Side chains at the interface of a minibinder and a BLUF domain protein

The target is a BLUF domain-containing protein from Comamonadaceae: MPPLREVLYISLLATDQSTTVVGQIVTLARARNLRDGITGLLVFDGMRFCQHLEGPPAAVQALLARLEADPRHVALRVLYDGVLAQRRYQRFEMGLAEVDVHEDLVDVDALDGRAALEYFIALRSRFDISG

The starting design is a helical minibinder of 78 residues: SPEERRQMRINREFFRLQVQFLNRLYELKAAGELTDEGIEALKAEYLKKFQEYAKASNSEVPPDLQELFDFFARLVKQ

Predicted structure:
């Protein structure tokens, strides 16, 4: 089977952006990712985006370049980038992180590499995933 | 900070409503009901939800919400 690439990144919504910008970004991403064979999970906690992406290496590279160029979020940091043998997700999903009791995305941001990846994957059951 | 956390809750809920609206548009499309009437009814339903939460949270409905709704409807029609 051809190799896949997976990337975990975290970023912040730019301070002067409306949350409707988030909806625009996510909606275009959902449509584009379906076409390009990119699956994964985007999580938002009201300030931070954390996205786990998987797919063909060239498609993932092109998506990451577009994300890095997008001024609607800032402080983008790639926490993990590696080779993946088989997909972890069936589709591109969206979710919300808890903000009152847990600071889950703050905790992800404190990690790097495989530790960050493994921690994010373990959190999936706590996220409010809506498709 | 408490104020930062309050703003995060507002942003998070407005995002939830946006995703719900988008998913509802896809449901209309799958049912063959993605018509002007169906879209306008859904826009009215969700505008009310945004207004109710804005009042409850002492915040304001995003000023570009209608433009977002129209953007979503155009995208889903494709």
């Amino acid at each position: 089977m051809p190799p896949l690439r997976e990337v975990l990144y975290i970023s912040l919504l730019a301070t002067d952006q409306s949350t409707t910008v988030v909806g625009q970004i996510v909606t275009l991403a959902r449509a584009r990712n379906l076409r390009d064979g990119i699956t994964g999970l985007l999580v938002f906690d009201g300030m931070r985006f954390c996205q786990h992406l998987e797919g063909p290496p060239a498609a993932v590279q092109a998506l990451l370049a577009r994300l890095e160029a997008d001024p609607r979020h800032v402080a983008l940091r790639v926490l993990y980038d590696g080779v993946l043998a088989q997909r972890r997700y069936q589709r591109f999903e969206m979710g919300l992180a808890e903000v009152d009791v847990h600071e889950d995305l703050v905790d992800v941001d404190a990690l790097d590499g495989r530790a960050a990846l493994e921690y994010f994957i373990a959190l999936r059951s706590r996220f409010d995933i809506s498709g | 900070s408490p104020e930062e956390r309050r703003q995060m809750r507002i942003n998070r809920e407005f995002f939830r409503l946006q995703v719900q609206f988008l998913n509802r548009l896809y449901e209309l499309k799958a049912a063959g009901e993605l018509t002007d009437e169906g879209i306008e009814a859904l826009k009215a339903e969700y505008l009310k939800k945004f207004q109710e939460y804005a009042k409850a949270s002492n915040s304001e409905v995003p000023p570009d919400l209608q433009e977002l709704f129209d953007f979503f409807a155009r995208l889903v029609k494709q």

The site has a helical part, target T19 to R30, beside strands that carry target F44, M94 and L96. The target's acidic D45, E98, D100 and D128 lie around it. Binder helix 1 runs across both parts, while helix 3 rests against the target helix. All structures and binding outcomes here are computed, not measured. Each step makes one mutation in the working design, the best design so far.

We begin with R16->W in helix 1, where the arginine lies against target L96 and forms a salt bridge with target D128. Predicted engagement of the target is essentially unchanged, and R16 stays. The tryptophan spreads over target M94 to L96 and D128 to S130, and binder N23 gains a hydrogen bond to target S130. The wider contact may make up for the lost charge pair.

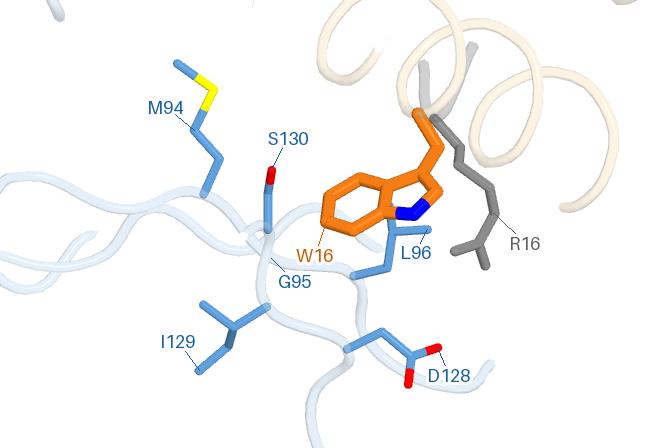
R16->W, with the old side chain gray, the new one orange, and target residues including M94, L96 and D128 blue. Throughout, dashed lines are the polar contacts of just the one model drawn; only those that persist from model to model count as bonds in the text.

Next comes R12->K. This helix 1 arginine touches target D45, L96 and V99 and donates a hydrogen bond to the backbone of target A97. The variant is expected to roughly equal the working design, which keeps R12. Lysine holds all of these contacts except V99, so another long, flexible cation appears able to do the same job.

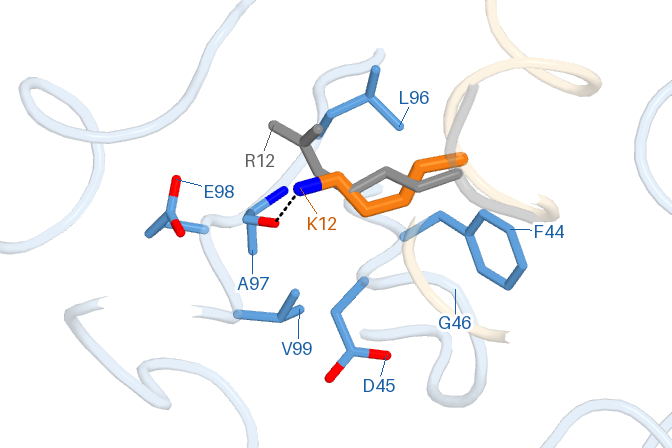
R12->K beside target D45, L96, A97 and V99.

R12->F replaces the same arginine, the partner of the target A97 backbone, with an aromatic ring. The mutation is predicted to disfavor binding and is dropped. Phenylalanine touches target D45 and L96 through V99 but cannot form the hydrogen bond, and binder R5 and M8 lose their hold on target V99. A rigid, uncharged ring probably suits these acidic, polar surroundings poorly.

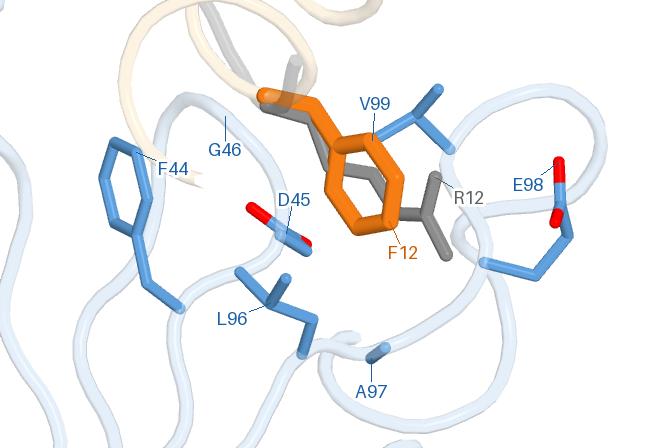
R12->F with target D45 and L96 through V99.

In helix 3, L68->F enlarges a leucine that rests on target T20 and Q24. Modelled binding is on par with the working design, so leucine remains. The ring keeps T20 and exchanges Q24 for G23 on the target, while binder L22 reaches target R30. This looks like an even trade of contacts.

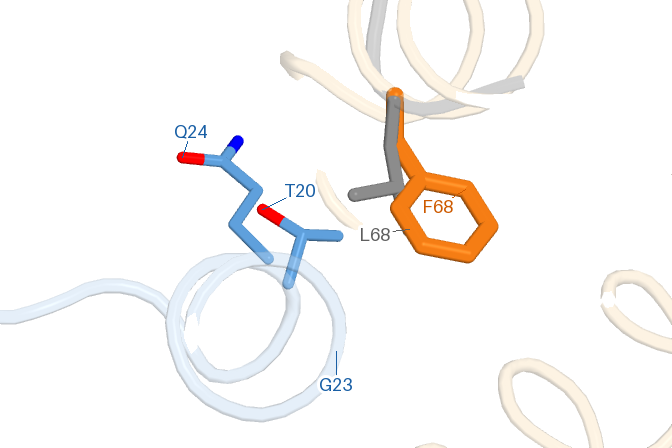
L68->F against target T20, G23 and Q24.

V19->Q puts a polar side chain in the middle of helix 1, where valine contacts target M94. Computed engagement holds about steady, and the mutation is not kept. Glutamine only grazes target G23, T27 and R30. Binder F15 picks up target G23 and M94, which may offset losses elsewhere, including the hydrogen bond from binder N23 to target R30.

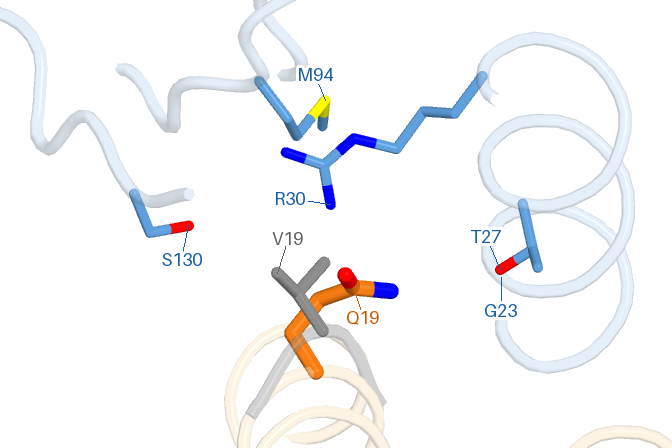
V19->Q near target G23, T27, R30 and M94.

One turn along, L22->F changes a leucine that leans on target T27. The variant is expected to match the working design, which stays as it is. Phenylalanine touches both T27 and R30 of the target. Note that an added contact need not improve the prediction.

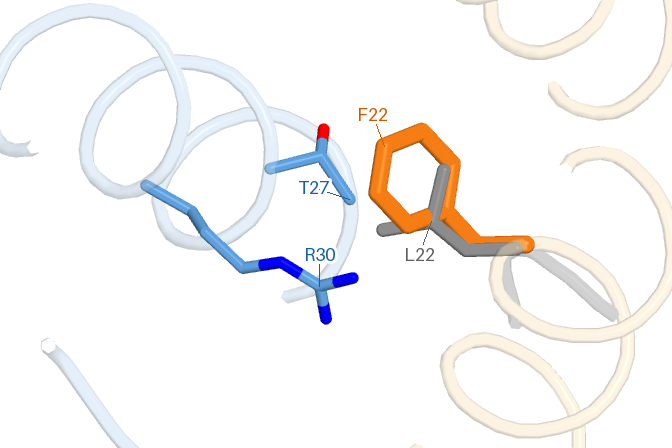
L22->F beside target T27 and R30.

F72->M alters a helix 3 residue whose ring lies on target G23 and T27. The mutation is predicted to favor binding strongly, and it enters the working design. Methionine itself touches only target T27, but binder L22 and Y26 now meet target R30, and binder L68 meets target G23. A plausible reading is that a slimmer, flexible side chain lets its neighbors settle against the target helix, where glycine allows a close approach.

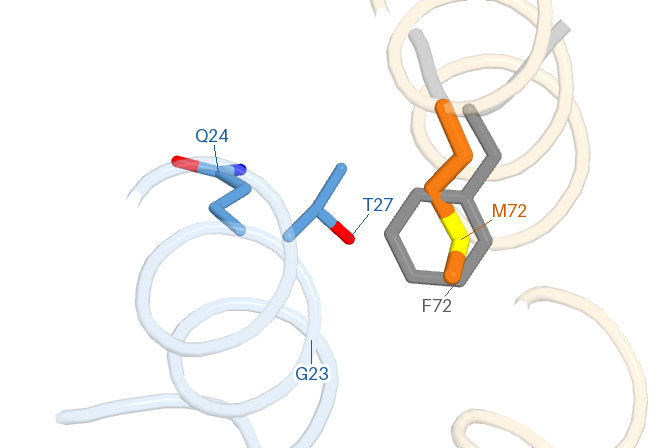
F72->M facing target G23, Q24 and T27.

G38->A lies in helix 2, where the glycine has no lasting contact with the target. Predicted binding is level with the working design, and G38 is retained. Alanine does not reach the target either, although binder M72 now touches target G23. Alanine generally stabilizes a helix relative to glycine, but no benefit shows here.

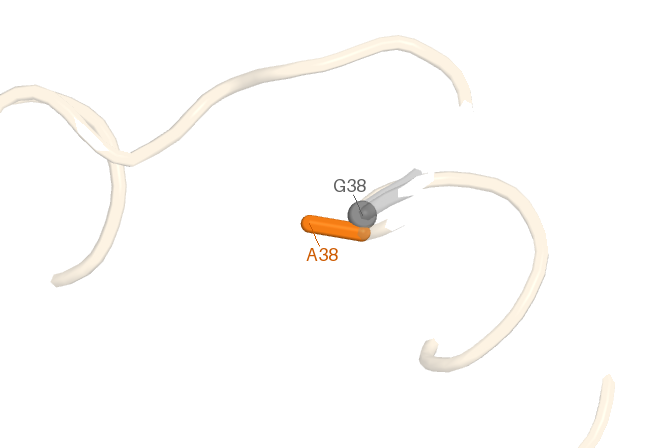
G38->A, with no target residue near enough to draw.

Back in helix 3, L75->F replaces a leucine sitting on target T27 and L28. Modelled engagement is much the same, so L75 stays. The ring keeps both contacts and extends to target A31, while binder M72 shifts from target T27 to G23. There seems to be room for bulk here, but little reward.

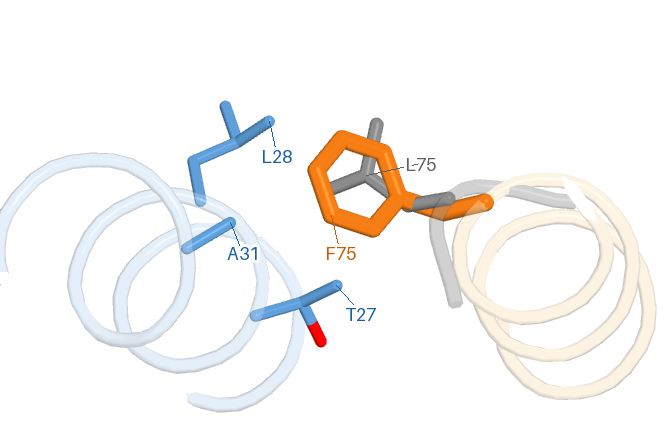
L75->F over target T27, L28 and A31.

R12->W returns to the arginine that meets target D45, L96, V99 and the A97 backbone. This variant is expected to fall short of the working design and is set aside. Tryptophan preserves all those contacts, even the hydrogen bond, but binder E4 loses target M47 and binder L22 loses target R30. Both aromatics fare worse at this position while lysine is tolerated, which suggests that positive charge or a slender shape matters more than the hydrogen bond alone.

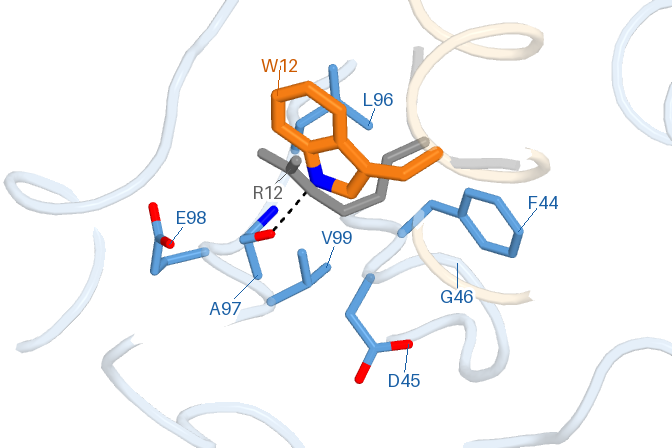
R12->W among target D45, L96, A97 and V99.

R9->A trims a helix 1 arginine that forms a salt bridge with target D100. Its predicted influence on binding is neutral, and R9 remains. Alanine makes no persistent target contact, and binder R12 leaves target V99 and moves its hydrogen bond from the backbone of target A97 to that of D45. The salt bridge probably contributes little, as is common for charge pairs that compete with water.

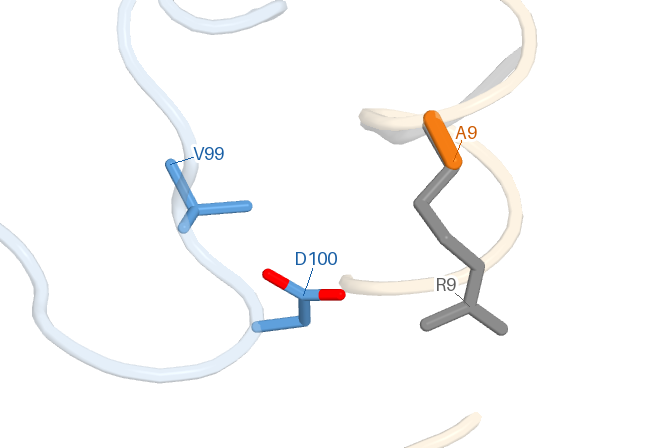
R9->A near target V99 and D100.

V19->P revisits the valine next to target M94. Binding is computed to be looser than in the working design, so valine is kept. Proline still touches M94, while binder L22 loses target R30 and binder M72 gains target G23. These small shifts explain little. The likelier cause is the backbone, since proline lacks an amide hydrogen and tends to bend a helix.

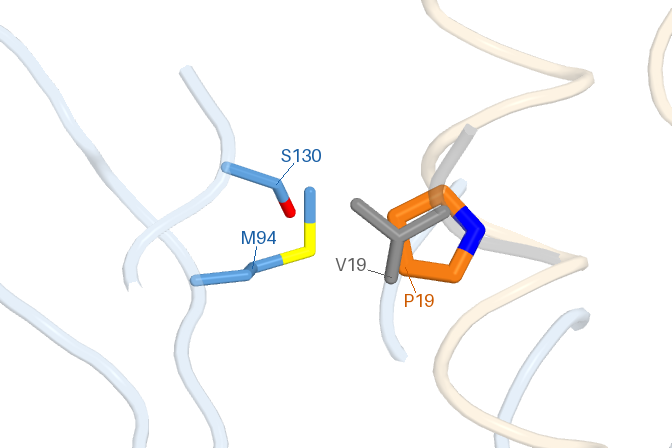
V19->P beside target M94 and S130.

F15->V shrinks a helix 1 residue that sits among the target's hydrophobic V22, V26, L42, F44 and L96. Predicted engagement intensifies greatly, and V15 joins M72 in the working design. Valine retains only target V22, F44 and L96. Elsewhere, binder Q18 gains a hydrogen bond to target T19, binder R9 lies against target D100, binder R12 trades target L96 and V99 for E98, and binder V19 leaves target M94. The ring may have been too large for this patch, with valine letting the helix seat better, though the contacts alone do not explain the size of the gain.

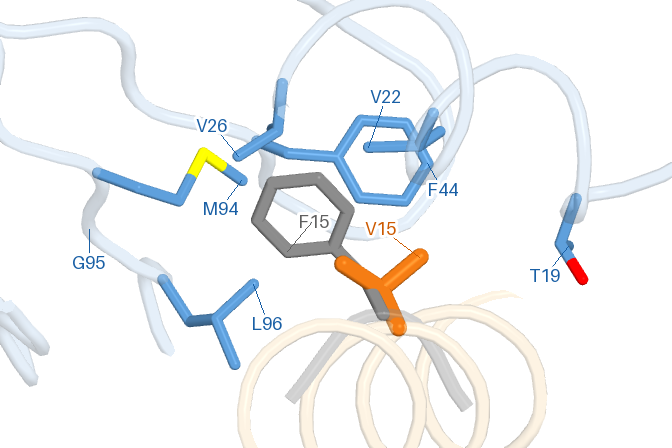
F15->V among target V22, V26, F44 and L96.

R9->K swaps one cation for another where the arginine both touches and pairs with target D100. The variant is expected to bind about as well as the working design and is not carried forward. Lysine makes the same contacts. With alanine also tolerated earlier, the position appears undemanding.

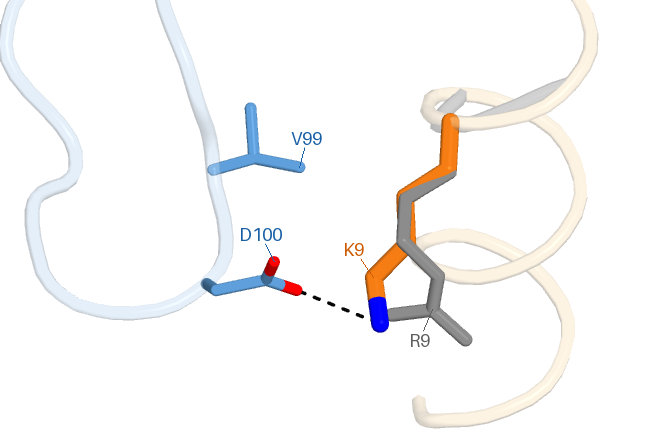
R9->K next to target V99 and D100.

L68->Y changes the helix 3 leucine, which now contacts target T20, G23 and Q24. The mutation is predicted to disfavor binding strongly and is rejected. Tyrosine touches the same residues, but binder Q18 loses its new hydrogen bond to target T19, and binder M72 parts from target G23. Since phenylalanine was tolerated, the hydroxyl may be hard to accommodate. However, that step preceded M72 and V15, so the present interface may instead have less room for any ring.

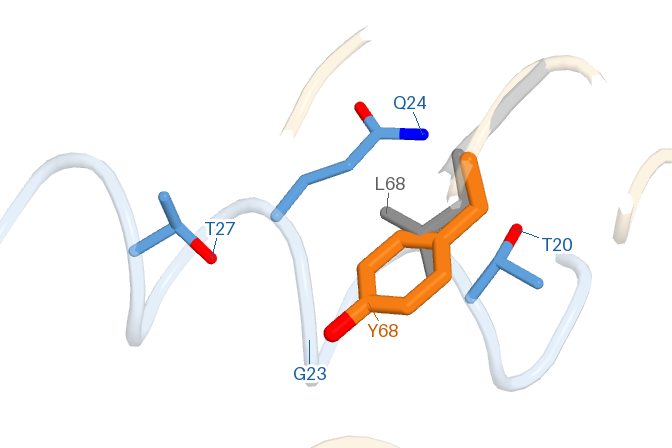
L68->Y against target T20, G23, Q24 and T27.

M8->R places a charge early in helix 1, where methionine covers target D45, G46, M47 and V99. Modelled binding is comparable to the working design, and M8 stays. Arginine forms salt bridges with target D45 and E103, hydrogen bonds to the D45 backbone and keeps the other contacts. It also comes close to the target's positive R48, while binder E4, R9 and R12 each lose a contact, so gains and costs may cancel.

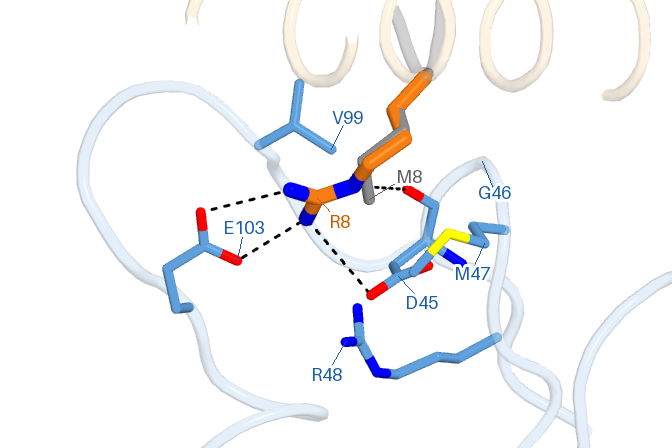
M8->R with target D45, M47, R48, V99 and E103.

The best design of the series carries F15->V/F72->M and is predicted, with a confidently modelled interface, to bind far better than the start: SPEERRQMRINREFVRLQVQFLNRLYELKAAGELTDEGIEALKAEYLKKFQEYAKASNSEVPPDLQELFDFMARLVKQ

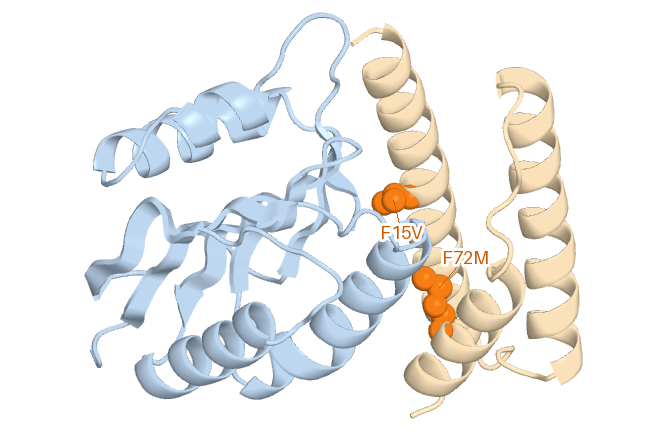
The whole complex, with the target pale blue, the binder pale orange and the side chains of F15->V/F72->M as orange spheres.

For this target, the predictions favor hydrophobic side chains of modest size at two binder positions: valine at 15, against target V22, F44 and L96, and methionine at 72, against target G23 and T27. Each does far better than phenylalanine. Binder L22, L68, F71 and L75 complete the cover of the target helix, with no predicted gain from phenylalanine at 22, 68 or 75. Binder N11, Q18, N23 and D64 supply hydrogen bonds in the model, though their importance is untested.

Near target D45 and E98, the predictions favor a flexible cation, arginine or lysine, at binder position 12, while positions 8, 9 and 16 tolerate the changes tried. They argue against aromatic rings at 12, proline within the helix at 19, and especially tyrosine at 68.